Designing a nanobody against Streptococcus SecB

The starting design was a 125-residue nanobody modelled against the preprotein translocase subunit SecB from Streptococcus. All structures and changes in binding described here were computed, not measured.

Target sequence: MDKPVISLEKYEVDKINFSRTLTNEDKENGEAFDVSFSGGLTEDEKNGKVTISVTCIDKETFRKATVTVSGYFLINDTENIKEFLIVNGSAIIFPYVRSILSMVTSFDSETALLIPTVNILDIMKDKSEPK

Starting nanobody: QVQLVESGGGSVQAGGSLRLSCAASGYTLSLALVGWFRQAPGKEREGVAALWGGSGVTYYADSVKGRFTVSLDNAKNTVYLQMNSLKPEDTALYYCAALVPDLDDFTPVKSTRYWGQGTQVTVSA

Here is the predicted structure of the unmutated complex.
Amino acid sequence: MDKPVISLEKYEVDKINFSRTLTNEDKENGEAFDVSFSGGLTEDEKNGKVTISVTCIDKETFRKATVTVSGYFLINDTENIKEFLIVNGSAIIFPYVRSILSMVTSFDSETALLIPTVNILDIMKDKSEPK
Amino acid sequence: QVQLVESGGGSVQAGGSLRLSCAASGYTLSLALVGWFRQAPGKEREGVAALWGGSGVTYYADSVKGRFTVSLDNAKNTVYLQMNSLKPEDTALYYCAALVPDLDDFTPVKSTRYWGQGTQVTVSA
Repeated sequence: MDKPVISLEKYEVDKINFSRTLTNEDKENGEAFDVSFSGGLTEDEKNGKVTISVTCIDKETFRKATVTVSGYFLINDTENIKEFLIVNGSAIIFPYVRSILSMVTSFDSETALLIPTVNILDIMKDKSEPK
Repeated sequence: QVQLVESGGGSVQAGGSLRLSCAASGYTLSLALVGWFRQAPGKEREGVAALWGGSGVTYYADSVKGRFTVSLDNAKNTVYLQMNSLKPEDTALYYCAALVPDLDDFTPVKSTRYWGQGTQVTVSA
């Protein structure tokens, strides 16, 4: 029986932050949507970790939200495992990040920040133009 | 060096179909986030479809759900956008993009976004 290259053992919500105070840097240079990825492997490469942190800034309502989630994976095949873990591990935990971010921005009487497909399509938008 | 080359654009009547291709060199797309964007004259570029290369998980903009399908052919290292039931509103320059993890860094992962040059799709009423 073939096992998947990685399997999710658990995930944890590391951080939820919501604020209606934007710094001058947020107002000047803040991205509406910013995503960062981190990964880790045990020395024997049998266990892996993927962390996704997403920050959303809505300048019109002066709202900033950050959500960070870590997934912990069992690794069954180590070929190209760093790349595989980041891409596939992120695909597995990204829906949790998206759901939590949408929920966090729906609590007050302002219109909730809509992130239903802010997913990979919005992540792939870039600060620079395509050339 | 990672390069993305789109092809398959052209003119078609409303209701027709086209398949766009994006061939990659310098990186294996099954190890990337891959997507399609489009930009109509006078409008901002918008995301159309995306695919997590390894898992095959896909996402679509609401305006194209049910009509467009993104897929990856690993053997050819090529991502496709099958566009069916085309409408004049789909007229745009279509771009392929890939988000590639930086192999030198892992914690935190830095990524580079690569773009193709674009292929024009024109849908006449």

Numbering runs sequentially along each chain, not by an antibody scheme. The binder's CDR3 lay along a target strand, with Phe106 and Val109 making backbone hydrogen bonds to target Gly39 and Phe37, respectively, and both resting against target Ile86. In CDR2, Trp52 sat among target Phe37, Val87, Ser90, Ala91 and Phe94, while Leu31 of CDR1 covered target Asn80, Glu83 and Phe84. Each design below was built on, and compared with, the best design so far.

1. Leu33His/Ser55Phe gave a tighter predicted hold on the target. Ser55 in CDR2 had offered only a backbone hydrogen bond to target Asn88. Phenylalanine kept it and added packing against target Ile6, Phe84, Asn88 and Ile92, a largely hydrophobic patch that plausibly suited an aromatic ring. Position 33 in CDR1 shifted from target Ile120 to Val87 and Met124, so either substitution could have helped. Both were carried forward.

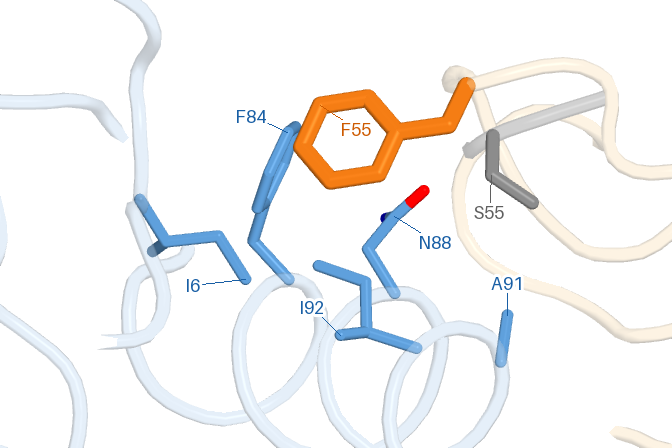
Ser55Phe beside target Ile6, Phe84, Asn88 and Ile92, with the old side chain gray, the new one orange and target residues blue. These views use one predicted model apiece and draw its polar contacts as dashes; the text goes by what most predictions agree on, which may be fewer bonds.

2. Phe55Gly/Lys110Pro was classed as strongly affinity-reducing in the prediction, and was dropped. No reliable pose emerged. Glycine removed the ring from the hydrophobic patch, while proline replaced a CDR3 lysine that had touched target Lys127. Proline restricts the backbone and may have distorted the loop, so the missing ring was not necessarily responsible.

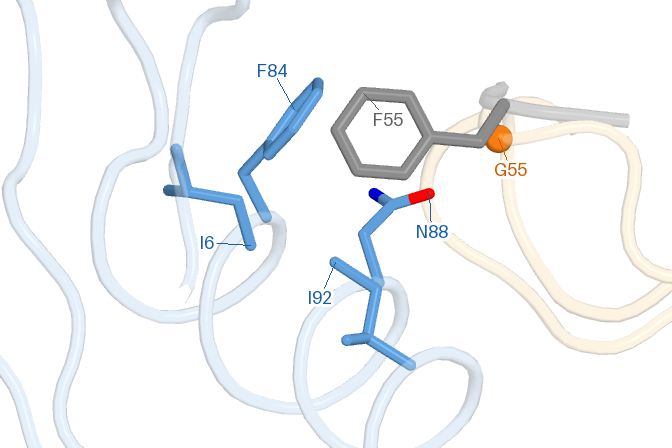
Phe55Gly with target Ile6, Phe84, Asn88 and Ile92.

3. The modelled outcome of Ala97Val/Val109Ile was a loss of engagement, and neither was kept. In CDR3, Ala97 had grazed target Leu121, and Val109 had fitted against target Phe37 and Ile86. Both substitutions added hydrophobic bulk, so crowding was possible, but the complex was too uncertain to show it.

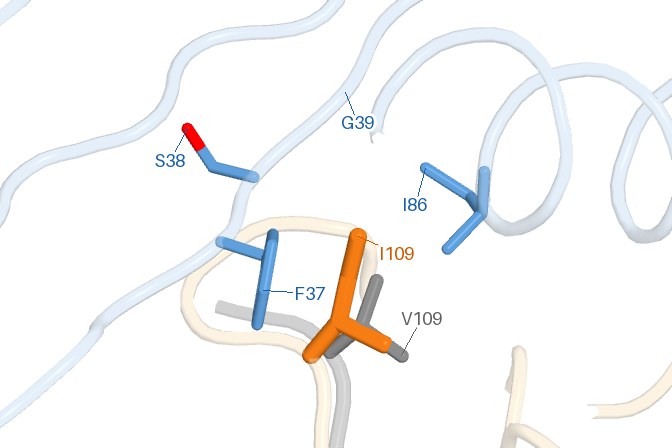
Val109Ile with target Phe37, Ser38, Gly39 and Ile86.

4. For Phe106Ser/Pro108Leu, the predicted call was greatly reduced binding. Phe106 had covered target Gly39, Gly40, Lys82 and Ile86, whereas Pro108 only brushed the target strand. A small polar serine probably could not replace the ring, and losing proline may have loosened CDR3. The design had no dependable pose and was discarded.

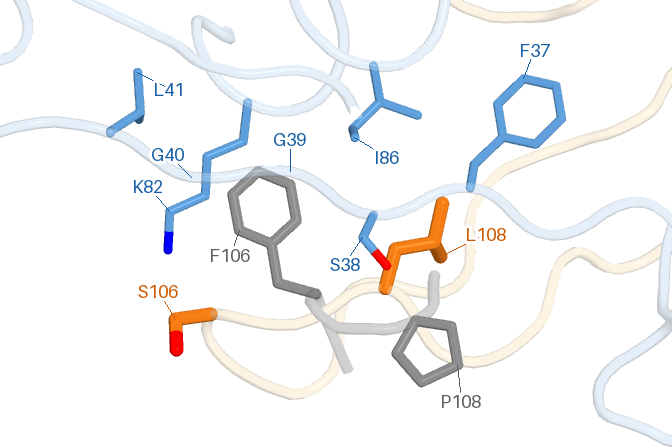
Phe106Ser/Pro108Leu laid onto the earlier pose, with target Phe37 to Leu41, Lys82 and Ile86.

5. I'd sum up the prediction for Leu103Asp/Phe106Trp/Val109Pro as much worse. The binder could not be placed reliably, and all three CDR3 substitutions were suspects. Proline lacks the amide hydrogen used in strand pairing, threatening the bond to target Phe37. Tryptophan needed more room, and aspartate put negative charge where leucine had touched target Lys82 and Glu83. None was kept.

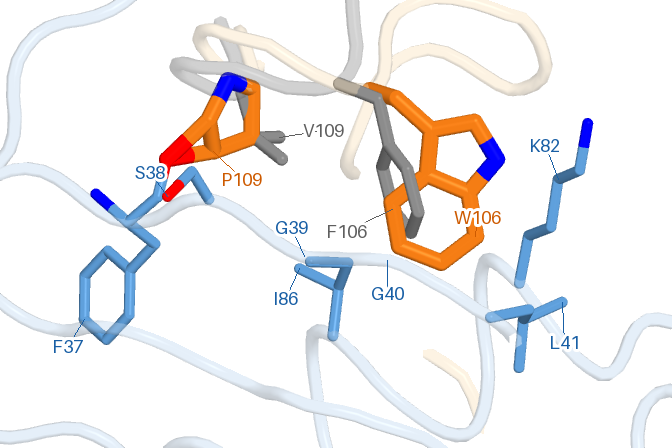
Phe106Trp/Val109Pro with target Phe37, Gly39, Lys82 and Ile86.

6. Tyr27Ala/Gly54Thr loosened the predicted hold and was set aside. Tyr27 in CDR1 had scarcely reached target Glu83, while Gly54 in CDR2 had made a backbone hydrogen bond to target Asn88. Threonine may have disfavored a turn that glycine allowed, though there was no trustworthy pose to check.

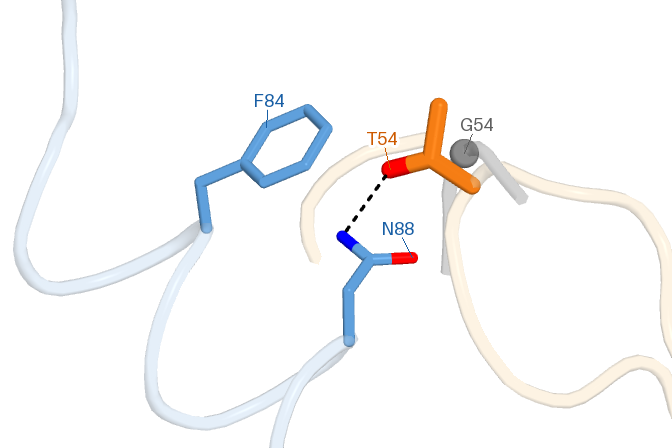
Gly54Thr with target Phe84 and Asn88.

7. Gly53Leu/Gly54Leu/Lys110Arg was computed to be strongly affinity-reducing and was rejected. Both glycines had lain near target Asn88, where two leucines could have crowded or reshaped CDR2. Arginine preserved the charge beside target Lys127 and looked milder, but with the binding mode unresolved, that remained a guess.

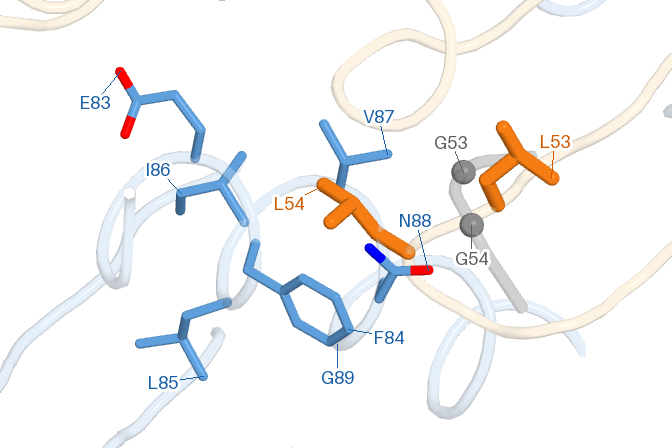
Gly53Leu/Gly54Leu laid onto the earlier pose, with target Glu83 to Gly89.

8. The expected result of Gly53Tyr/Val109Trp was a large loss of engagement. Bulky aromatics replaced a glycine skimming target Val87 and Asn88 and a valine seated against target Phe37 and Ile86. One or both sites probably lacked room. No convincing complex emerged, and the pair was dropped.

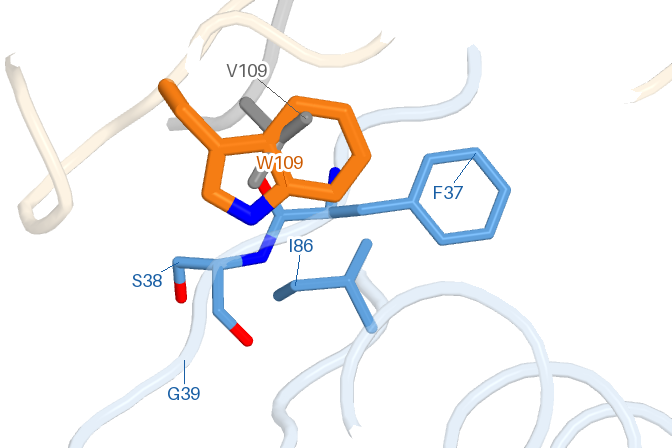
Val109Trp with target Phe37, Ser38, Gly39 and Ile86.

9. On Ser30Pro/Tyr59Ser/Thr107Leu, the predicted verdict was sharply reduced binding. Ser30 had brushed target Asn88, Tyr59 had leaned on target Thr117, and Thr107 had touched target Ser38. With all three CDRs altered and no reliable pose, the contacts could not separate a stiffened backbone from a lost ring or added bulk. Nothing was retained.

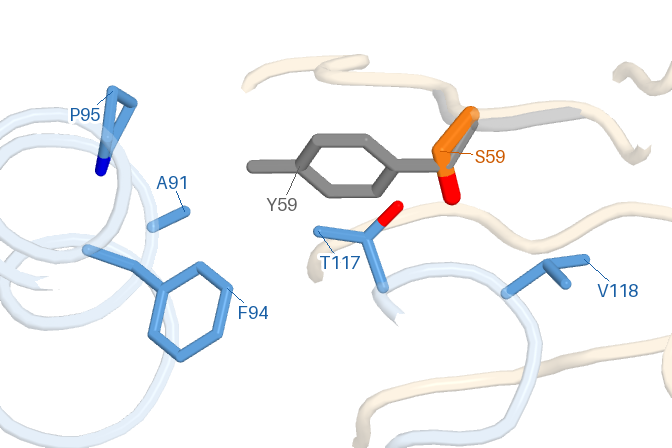
Tyr59Ser laid onto the earlier pose, with target Ala91, Phe94, Pro95, Thr117 and Val118.

10. In short, His33Ile/Lys110Tyr/Ser111Phe was predicted to be far better. Phe111 in CDR3 kept serine's backbone hydrogen bond with target Lys127 and added packing against target Phe37, Ile86 and Met124. Ile33 traded target Val87 and Met124 for Leu121, and Tyr110 still touched target Lys127, without lysine's like charge. Filling the hydrophobic site beside position 111 was an appealing explanation, but no substitution was isolated. All three went forward.

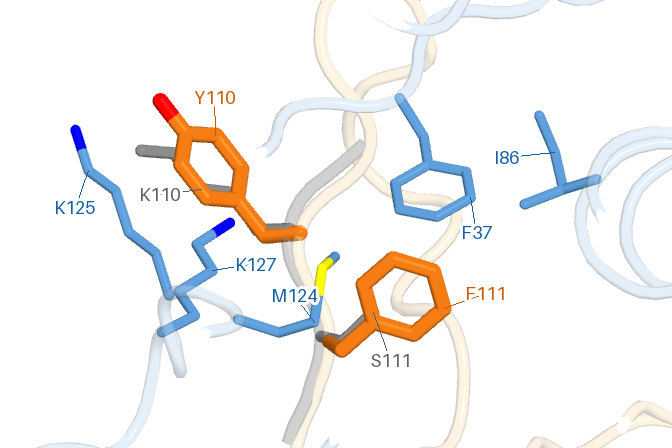
Lys110Tyr/Ser111Phe with target Phe37, Ile86, Met124, Lys125 and Lys127.

11. Trp52Phe/Phe55Gly/Pro108Glu left the predicted hold about the same and was not adopted. Phe52 lost target Phe37, Ser90 and Phe94 but gained Met124, Gly55 kept only the backbone bond to target Asn88, and Glu108 hardly touched the target. New packing by binder Ile33 and Phe106 may have compensated. The ring at 55 was dispensable here, which cast suspicion on Lys110Pro in design 2, although the backgrounds differed.

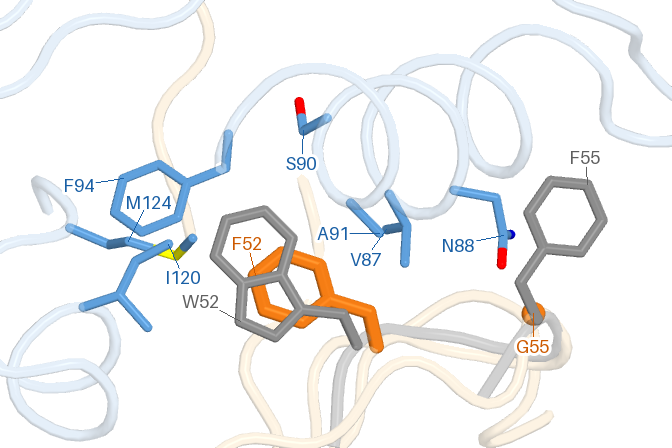
Trp52Phe/Phe55Gly with target Asn88, Ser90, Ala91, Phe94, Ile120 and Met124.

12. Ala50Leu/Thr107Val was classed as affinity-enhancing in the prediction, and both were kept. Ala50 in CDR2 had only grazed target Thr117 and Val118, whereas leucine packed against the hydrophobic target Val118 and Ile120. Val107 touched target Ser38 as threonine had. Binder Trp52 also gained hydrogen bonds to target Ser90 and the Val87 backbone, while binder Phe55 lost its bond to target Asn88. Leucine's longer reach seemed the likelier contributor.

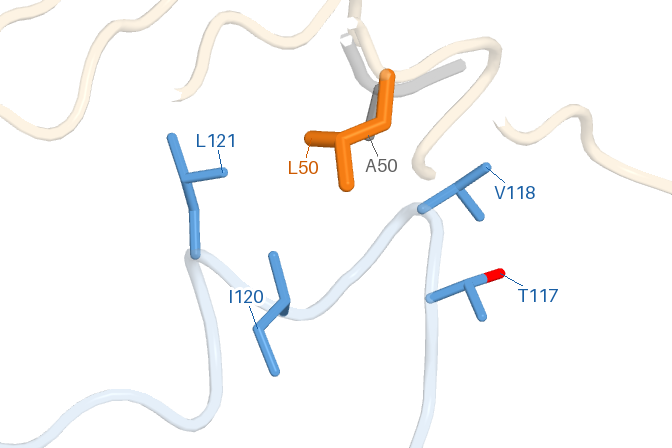
Ala50Leu with target Thr117, Val118, Ile120 and Leu121.

13. The computed outcome of Phe106Tyr/Phe111Ile/Arg113Lys was essentially no change in engagement. Tyr106 kept most of the ring's packing and added a hydrogen bond to the backbone of target Lys82. Ile111 left the hydrophobic site for target Lys125 and Asp126, and Lys113 formed a salt bridge with target Glu129 instead of Asp126. Gains and losses may have cancelled, and the best design so far stood.

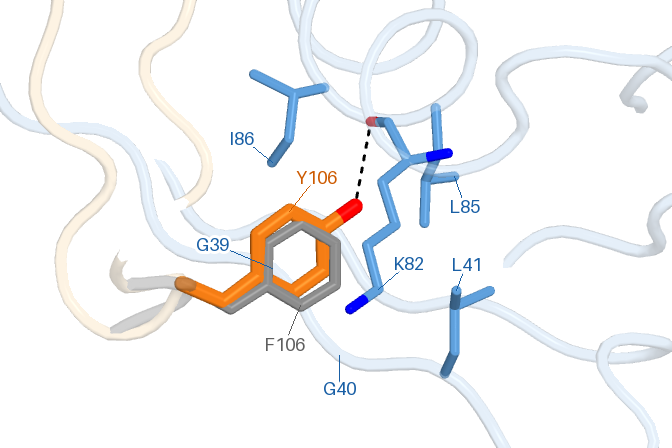
Phe106Tyr with target Gly39, Gly40, Leu41, Lys82 and Ile86.

14. For Gly53Ser/Val109Ser, the predicted call was much weaker binding, so neither was kept. Ser53 skimmed target Val87 and Asn88 as glycine had. Ser109 retained the backbone bond with target Phe37 but lost its packing against target Phe37, Ser38 and Ile86. This suggested that strand pairing needed hydrophobic support, though losing glycine's flexibility could also have mattered.

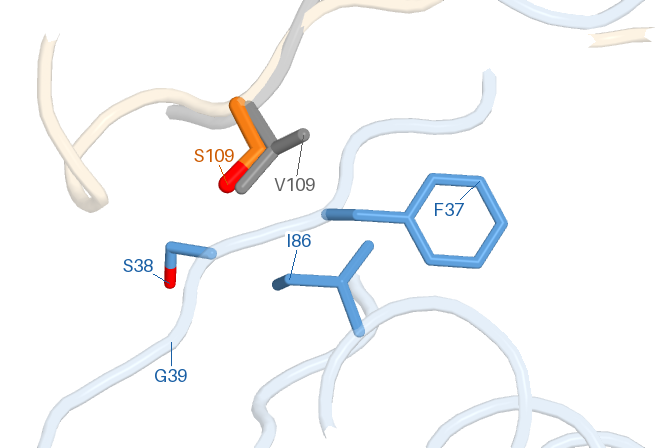
Val109Ser with target Phe37, Ser38, Gly39 and Ile86.

15. My summary of the prediction for Leu31Phe/Leu50Ala would be far worse. Phe31 touched the same target residues as leucine, while returning to Ala50 gave up the packing against target Val118 and Ile120. That supported the case for Leu50, without excluding a poor fit for the ring at 31. The design was discarded.

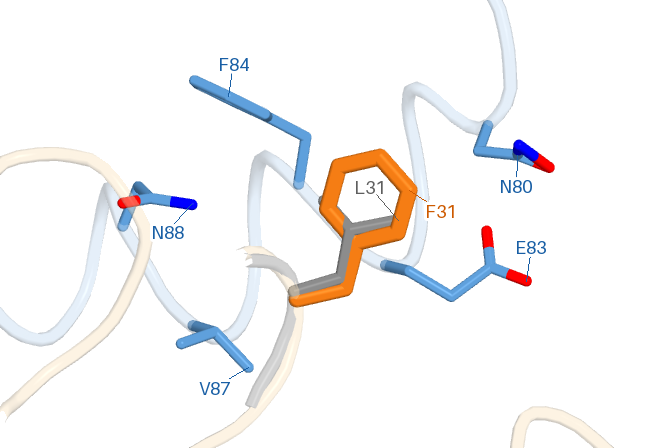
Leu31Phe with target Asn80, Glu83 and Phe84.

16. With Leu31Met/Asp102Gln, the modelled hold was neither noticeably tighter nor looser. Methionine, flexible and close to leucine in size, still covered target Asn80, Glu83 and Phe84. Position 102 in CDR3 made no lasting target contact before or after, which probably explained its tolerance. Neither substitution was adopted.

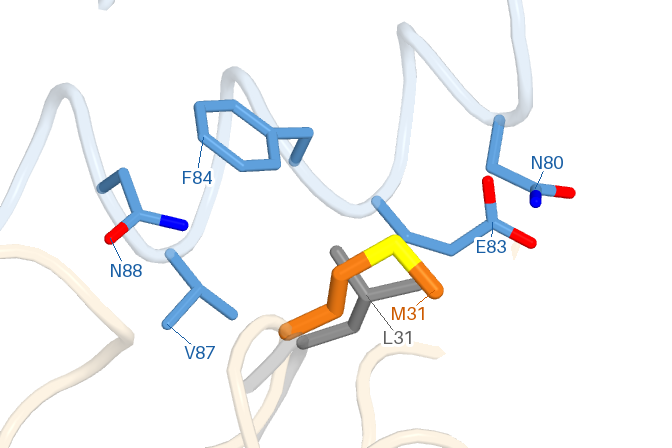
Leu31Met with target Asn80, Glu83 and Phe84.

The overall best was design 12, carrying Leu33Ile/Ala50Leu/Ser55Phe/Thr107Val/Lys110Tyr/Ser111Phe. It was predicted to bind far better than the starting nanobody, with a confidently modelled interface.

Final sequence: QVQLVESGGGSVQAGGSLRLSCAASGYTLSLAIVGWFRQAPGKEREGVALLWGGFGVTYYADSVKGRFTVSLDNAKNTVYLQMNSLKPEDTALYYCAALVPDLDDFVPVYFTRYWGQGTQVTVSA

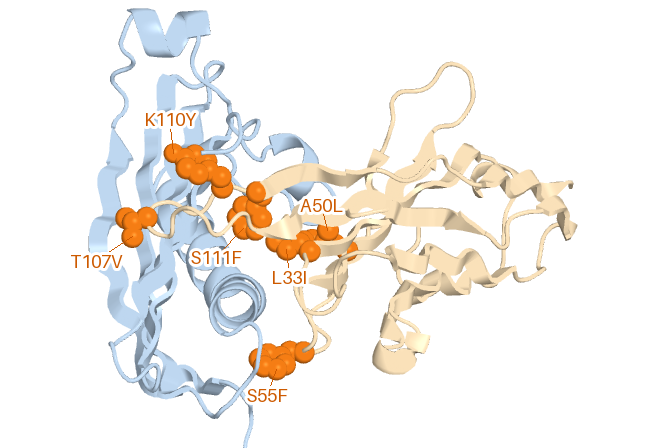
The final complex, with the target pale blue, the binder pale orange and side chains that differ from the start as orange spheres.

Against this target, the predictions favored backbone pairing with the target strand at Phe37 and Gly39, surrounded by well-fitted hydrophobic side chains. On the binder, that meant phenylalanine or tyrosine at 106 and valine at 109, with leucine at 50 reaching target Val118 and Ile120. Aromatics at 52, 55 and 111 covered further hydrophobic surface, although each was replaced in some combination at little predicted cost. Leucine or methionine suited binder position 31, and a positive side chain at 113 found an acidic partner on the target.

The predictions disfavored every design that replaced binder Gly53, Gly54 or Val109, even with isoleucine at 109, along with those that put proline at 109 or 110 or cut Tyr59 or Phe106 down to serine. Because substitutions always came in groups, these are cautions about combinations. The pattern the predictions favored was to extend small side chains toward nearby hydrophobic patches while preserving the CDR2 glycines and the CDR3 strand pairing.